A phenylalanine, flanked by leucines and methionines, marked the largely helical binding site on the target, a DUF3782 domain-containing protein from Pseudomonadota. The starting design, a 68-residue minibinder, lay along this site with two helices. All structures and binding changes described here were computed, and none was measured in the laboratory.

Target sequence: MTTATEISWDDLKAMILGLAEQSKETDRRMQETDRRIRALERQLGRLGNRLGQFVQDMVEPAVVRLFQEQGIPVHRVMPNVRARDDAGQTVMEIDLLVINGDHAIAVECKSRLTTDDVDEHLERLACFKAAFPEFADKLLHGAVAAMGAPDEVVRYAEKQGLYVLVQADDDVVVCNQPGFTPRTW

Starting design: SPLTNSERFAIFAFEILRERKQIMEDFLRENPDLSEEDRDRARSLFERFRDEMSELFGPEKVDDVLSQ

Structure prediction before any mutation:
Amino acid sequence: MTTATEISWDDLKAMILGLAEQSKETDRRMQETDRRIRALERQLGRLGNRLGQFVQDMVEPAVVRLFQEQGIPVHRVMPNVRARDDAGQTVMEIDLLVINGDHAIAVECKSRLTTDDVDEHLERLACFKAAFPEFADKLLHGAVAAMGAPDEVVRYAEKQGLYVLVQADDDVVVCNQPGFTPRTW
Amino acid sequence: SPLTNSERFAIFAFEILRERKQIMEDFLRENPDLSEEDRDRARSLFERFRDEMSELFGPEKVDDVLSQ
């Protein structure tokens, strides 16, 4: 007569407790790993913020100068303007908002301008007056400013009605062709 | 003569690039028990930034900066 290996109730209970303990340790390790990766992401995010702010700081004086040269009075430039919902969550951020009595110009600043960046800014402009109802009476224009941009992206942004500003060696240049008229949102 | 804005941007961006590489390397060294998936996640955070800088400055210049 062949008997199967018997597993006592005590043996089965010990196996179950061992599996439960292994599961707890696995959960603990996963939580620790997730915390460390999130800490890495925050550390890298702070460096990304520094680079983004550096670009914005370089662009801001040139934006003011270039719009004045276009005959657009500049009464106020507001960096890092945020709209928040009632829960305090940011729903929109404008890198540079240029204001005069009749106009607002929302400027997006990038290290290198891509087609996706242009599309995102067009979406932002479409939602701007809902996010900033205090400016709903302004003639809203858009601009993109970059440390570098391929010619095809510059032409695309201009075709969408945006001012396009690109940093050259010592100066930011307006890349729009003569006769350009900005879109109003 | 003072640095141009483009030169200032390049210097600052390359400092950020080197610092991000060091942060990634330190993270991997300090966490030897990570799964390969988690190690790849850490590497990809750096690699995405490196690729962005390569688009802006050219891959040869970025490689030179990182080889120092």

Every swap was made in the binder, and residues belong to the binder unless assigned to the target.

## Candidate 1

In the starting design, N31 hydrogen-bonded to target R36, L34 lay against target T33, and L56 against target R112 and G148. With N31V + L34Q + L56F in place, predicted binding was much weaker than for that design. V31 made no lasting contact, Q34 only grazed target T33, and F56 shifted to target M147 and G148. The loss may reflect a loosened loop between the binder's helices, or excess bulk at position 56.

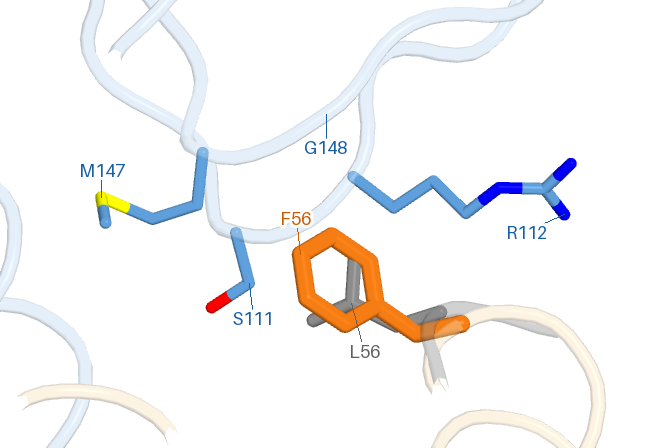
L56F beside target S111, R112, M147 and G148, with the old side chain gray, the new one orange and target residues blue. Here and below, any dashes link polar atoms that lie close in one sampled model; the description keeps to bonds found in a majority of the models.

## Candidate 2

I16F + E19R + F27N altered the first helix, where I16 and E19 touched target L47, E19 paired with target R50, and F27 covered target R36, I37 and L40. The variant was predicted to perform far worse than the starting design. It could not be placed reliably on the target. Possible causes were crowding by F16, repulsion between R19 and target R50, and lost nonpolar surface at position 27.

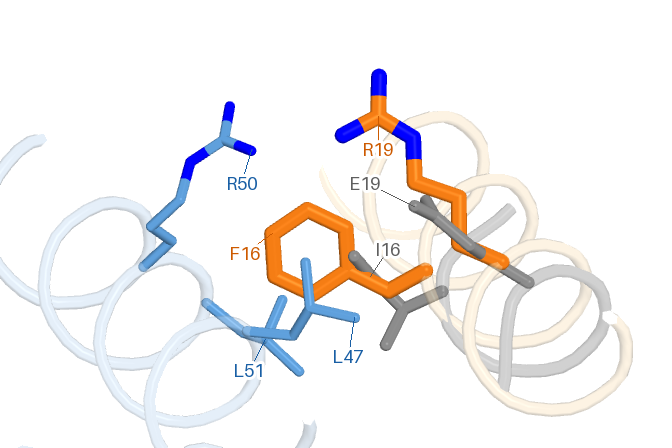
I16F and E19R near target L47, R50 and L51.

## Candidate 3

N5R + R20M + I23R replaced an asparagine on target M58, an arginine hydrogen-bonded to the backbone of target L44, and an isoleucine on target Q43 and L44. The variant was modelled as a better binder than the starting design and became the best design so far.

R5 additionally reached target Q167 and made a backbone hydrogen bond to target D170. M20 settled on target L44 and L47, while R23 kept contact with target L44. Elsewhere, A13 met target L51 and R48 paired with target E41. Flexible, nonpolar methionine plausibly suited the leucines better than a charged group, although no swap was tested alone.

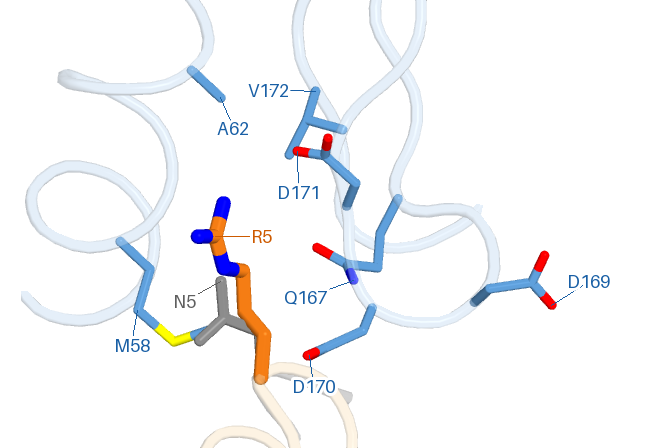
N5R among target M58, Q167, D169, D170 and neighboring residues.

## Candidate 4

M20 rested on target L44 and L47, F27 on target R36, I37 and L40, and D38 on target T33. With M20I + F27I + D38S in place, computed binding was far weaker than for the best design so far. No dependable bound arrangement emerged. Isoleucine branches close to the backbone and may have lacked the reach or flexibility of the side chains it replaced.

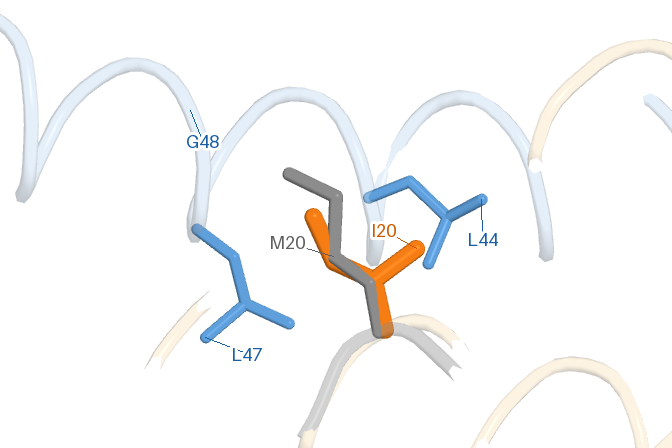
M20I near target L44, L47 and G48, with the variant laid onto the earlier design's pose.

## Candidate 5

E19T + M24F + L45H changed the partner of target R50, a methionine grazing target L40, and a leucine on target L40 and E41. Predicted performance was on par with the best design so far, which was retained. T19 still touched target L47, F24 found no steady partner, and H45 moved to target L44. The salt bridges to target R50 and E41 both disappeared, suggesting that neither was essential.

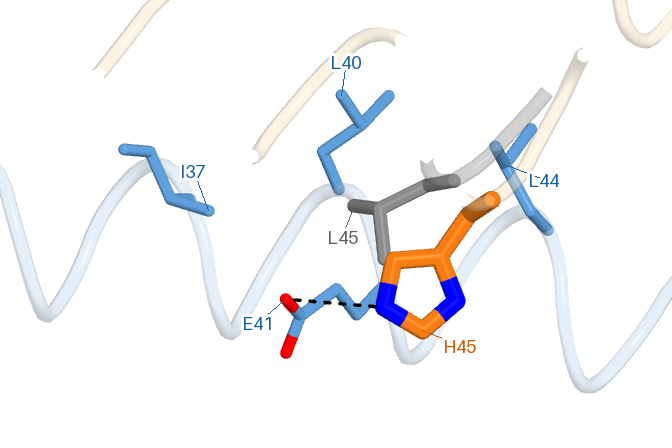
L45H near target I37, L40, E41 and L44.

## Candidate 6

R5Y + F27W + L56Q replaced the contacts of R5 with target M58, Q167 and D170, F27 with the patch around target L40, and L56 with target S111 and R112. The variant was expected to be about as good a binder as the best design so far and was not kept. Y5 touched only target M58, and Q56 made glancing contacts. W27 covered the same patch and hydrogen-bonded to the backbone of target R36, which may have offset those losses.

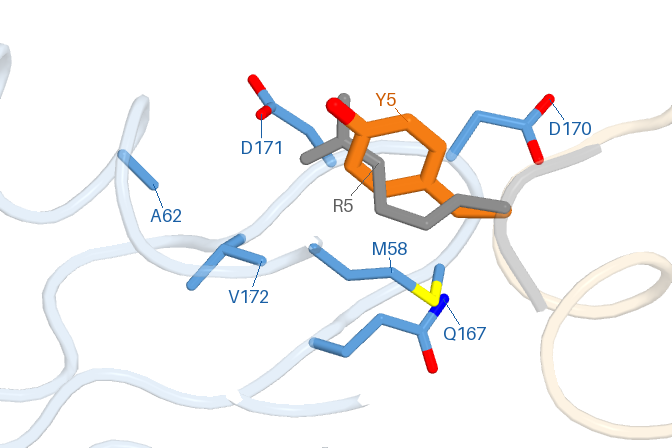
R5Y beside target M58, Q167, D170 and neighboring residues.

## Candidate 7

M20 lay on target L44 and L47, M53 on target L51, and L56 on target S111 and R112. With M20F + M53Q + L56E in place, modelled binding was weaker than for the best design so far. F20 kept both leucines, but Q53 and A13 lost target L51. E56 paired with target R112 while E55 gave up that pairing. Reduced nonpolar cover of target L51, perhaps worsened by a bulky ring at position 20, was a likely cause.

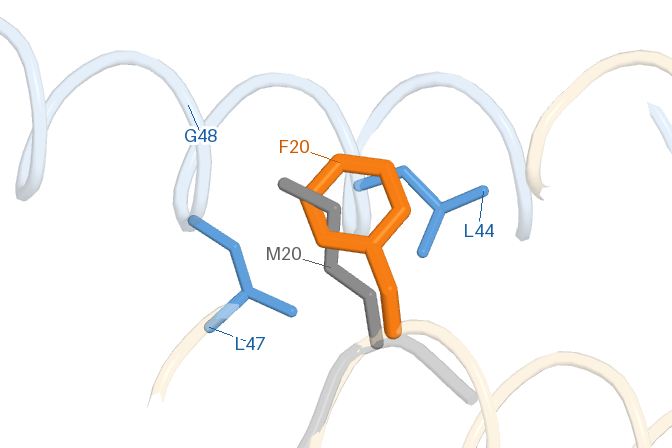
M20F against target L44, L47 and G48.

## Candidate 8

S6D + A13G + E19P affected a hydrogen bond to the backbone of target D169, a contact with target L51, and the contacts with target L47 and R50. The variant was predicted to perform far worse than the best design so far. D6 sat near the like charge of target D170, G13 lost contact, and F9 slipped off target L51, V55 and S111. P19 still touched target L47, but proline and glycine both destabilize helices and probably compounded the repulsion.

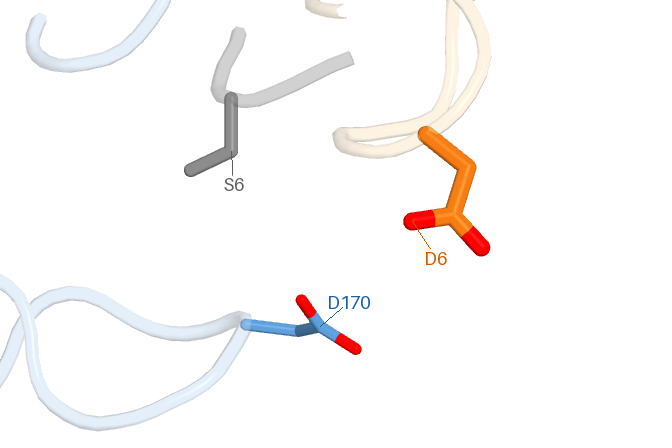
S6D near target D170, with the old binder laid onto the new pose.

## Candidate 9

R23Q + L45Q + E55N put amides in place of residues touching, respectively, target L44, target L40 and E41, and target R112. The variant was computed to be about as good a binder as the best design so far, which stayed. Q23 only brushed the target, Q45 lay on target E41 and L44, and N55 touched target R112 without a salt bridge. R41 replaced R48 as the partner of target E41. These positions apparently accepted neutral polar side chains.

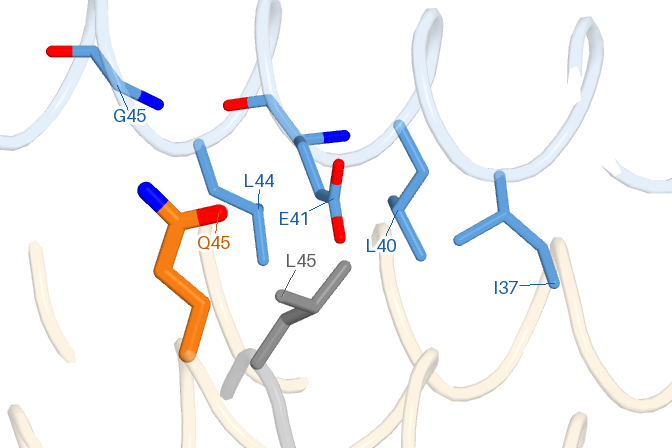
L45Q among target I37, L40, E41, L44 and G45.

## Candidate 10

R8 grazed target F54, M20 covered target L44 and L47, and E55 paired with target R112. With R8N + M20F + E55I in place, predicted binding was weaker than for the best design so far. The new residues kept the same neighbors, minus the salt bridge, but F9 lost target S111 and A13 lost target L51. A13 had also lifted away in candidate 7, suggesting that the shared F20 propped the helix off the target.

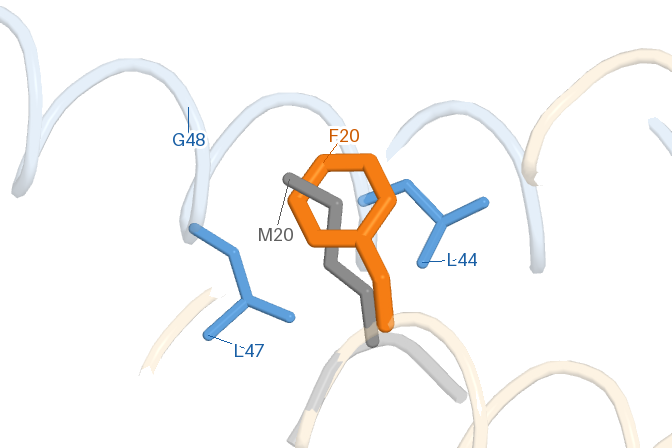
M20F beside target L44, L47 and G48.

## Candidate 11

F9Y + R41Y + L56G changed the ring nestled among target L51, V55, M58, S111 and M147, an arginine paired with target D34, and the leucine on target S111 and R112. Modelled performance matched the best design so far, and the swaps were dropped. Y9 preserved the ring's contacts, Y41 hydrogen-bonded to target E41, and G56 scarcely reached target R112. The pocket seemed to accept either aromatic ring, and the L56 side chain appeared dispensable.

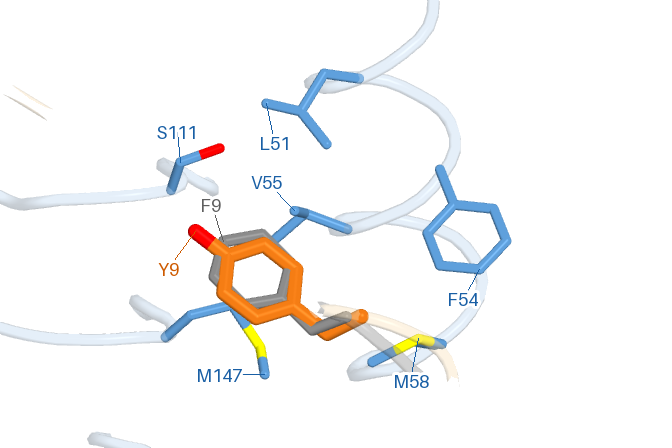
F9Y among target L51, F54, V55, M58, S111 and M147.

## Candidate 12

E19A + E55P + L56D replaced the glutamates paired with target R50 and R112, along with the leucine on target S111 and R112. The variant was predicted to be a worse binder than the best design so far. A19 stayed on target L47, P55 touched target R112, and D56 took over the salt bridge there, but F49 left target L51. Since each original bridge had been lost before at no evident cost, distortion of the second helix by proline seemed the likelier explanation.

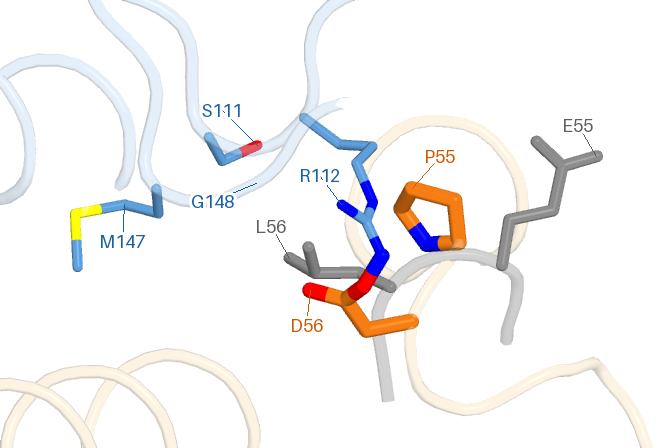
L56D and E55P near target S111, R112, M147 and G148.

## Candidate 13

S6 hydrogen-bonded to the backbone of target D169, F12 lay on target R50, L51 and F54, and R41 paired with target D34. With S6E + F12L + R41K in place, computed binding was about the same as for the best design so far, which was retained. E6 only skimmed the acidic target loop, and K41 touched target I37 without a salt bridge. L12 kept the same partners as F12, implying that nonpolar bulk sufficed there.

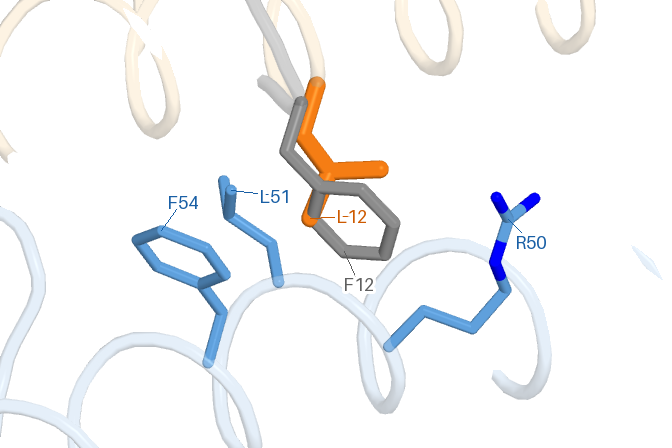
F12L against target R50, L51 and F54.

## Candidate 14

F27M + D38L + L45Y altered residues resting on the target's L40 patch, T33, and L40 and E41, respectively. The variant was expected to perform on par with the best design so far and was not carried forward. M27 preserved the contacts with target R36, I37 and L40, while L38 moved to target I37 and Y45 to target L44 and G45. Position 27 apparently did not require a ring.

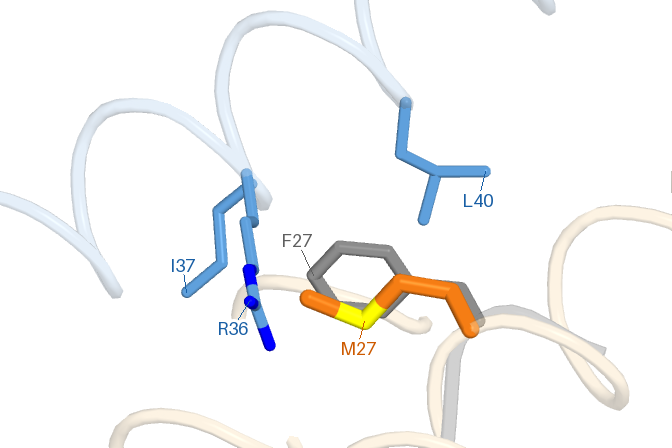
F27M against target R36, I37 and L40.

## Candidate 15

F9I + F12Y + L45I changed the ring in the pocket by target V55, the ring on target R50, L51 and F54, and the leucine on target L40 and E41. The variant was modelled as a worse binder than the best design so far. I9 touched target F54, M58 and M147 but missed target L51, V55 and S111. Y12 lost target R50, and I45 shifted toward target L44. Isoleucine was probably too short for a pocket that phenylalanine and tyrosine had filled.

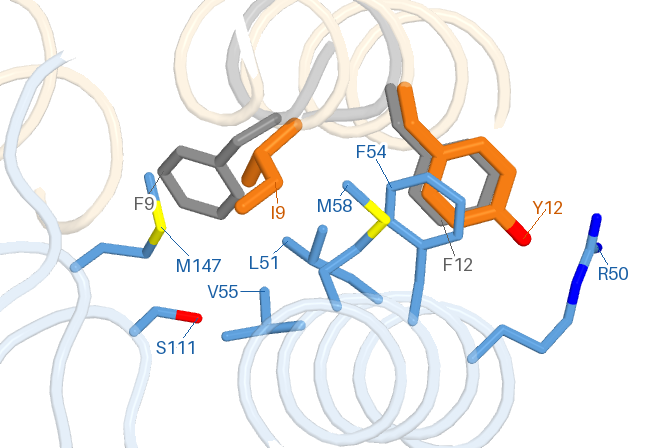
F9I and F12Y near target R50, L51, F54, V55, M58, S111 and M147.

## Candidate 16

I16 touched target L47 and R50, M20 target L44 and L47, and R23 target L44. With I16T + M20R + R23I in place, predicted binding was much weaker than for the best design so far. R20 and I23 restored the starting residues and largely their old contacts. T16 only grazed target L47 and L51, and both F9 and A13 lost target L51. Polar side chains at positions 16 and 20 likely loosened the helix from the target's leucines.

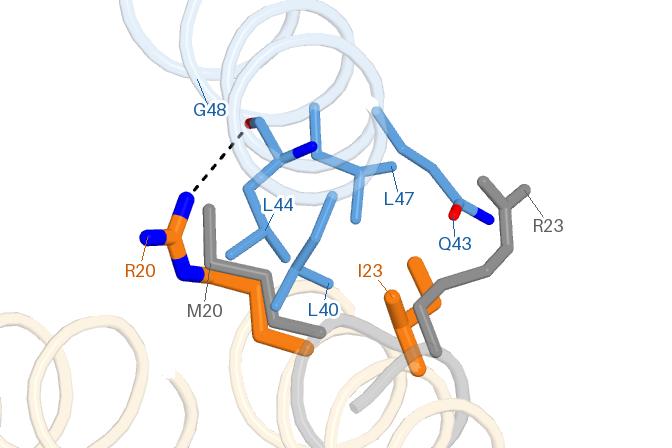
R23I and M20R near target L40, Q43, L44, L47 and G48.

## Candidate 17

T4A + F46Q + E52Y replaced a threonine on target D170 and residues grazing target L44 and R112. Computed performance was on par with the best design so far, which stayed. A4 and Q46 made only light contact, while Y52 lay on target S111 and R112 and hydrogen-bonded to the latter's backbone. L3 gained target R112, G148 and P150, but R5 lost its contacts, so gains and losses may have balanced.

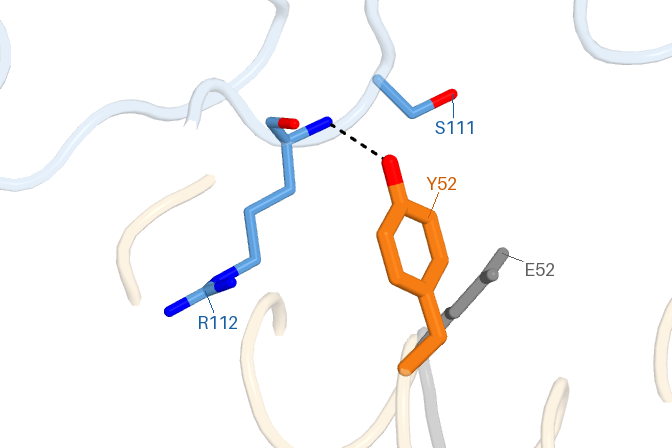
E52Y beside target S111 and R112.

## Candidate 18

F27L + R48P + D51R changed the ring on target R36, I37 and L40, the arginine paired with target E41, and an aspartate with no steady target contact. The variant was predicted to be a better binder than the best design so far and replaced it. L27 kept target R36 and L40, neither P48 nor R51 engaged the target, and L34 gained target T33 while F12 lost target R50. These contacts did not explain the gain, and no swap could be credited alone.

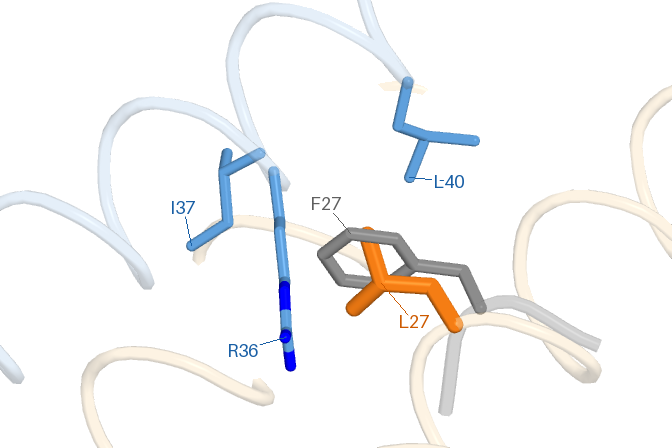
F27L near target R36, I37 and L40.

## Final design and preferences of the target

Candidate 18 was the best overall, carrying N5R + R20M + I23R + F27L + R48P + D51R. Its interface was modelled with confidence, and its predicted binding was far better than that of the starting design.

Final design: SPLTRSERFAIFAFEILREMKQRMEDLLRENPDLSEEDRDRARSLFEPFRREMSELFGPEKVDDVLSQ

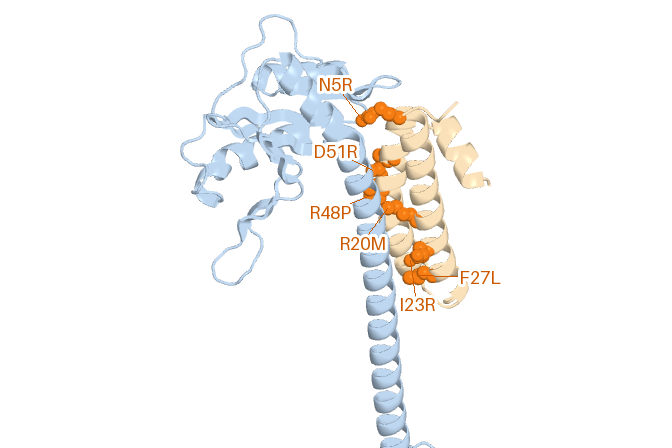
The final complex, with the target pale blue, the binder pale orange and side chains that differ from the start as orange spheres.

The predictions favored a continuous nonpolar stripe on the binder's first helix, facing target L40, L44, L47, L51, F54 and M58. It comprised an aromatic ring at position 9, phenylalanine or leucine at 12, alanine at 13, isoleucine at 16, methionine at 20, and leucine, methionine or an aromatic residue at 27. Around it, the final design placed R5 and S6 at the target's Q167 to D170 segment, and N31 at target R36. Individual salt bridges appeared dispensable, and position 45 accepted varied side chains.

Because swaps came in groups, the features to avoid remained inferences. The predictions disfavored isoleucine at 9 or 27, threonine or phenylalanine at 16, and arginine, isoleucine or phenylalanine at 20. They also disfavored asparagine at 27, like charges close to target R50 or D170, and helix-breaking residues at 13, 19 or 55, although proline was accepted at 48.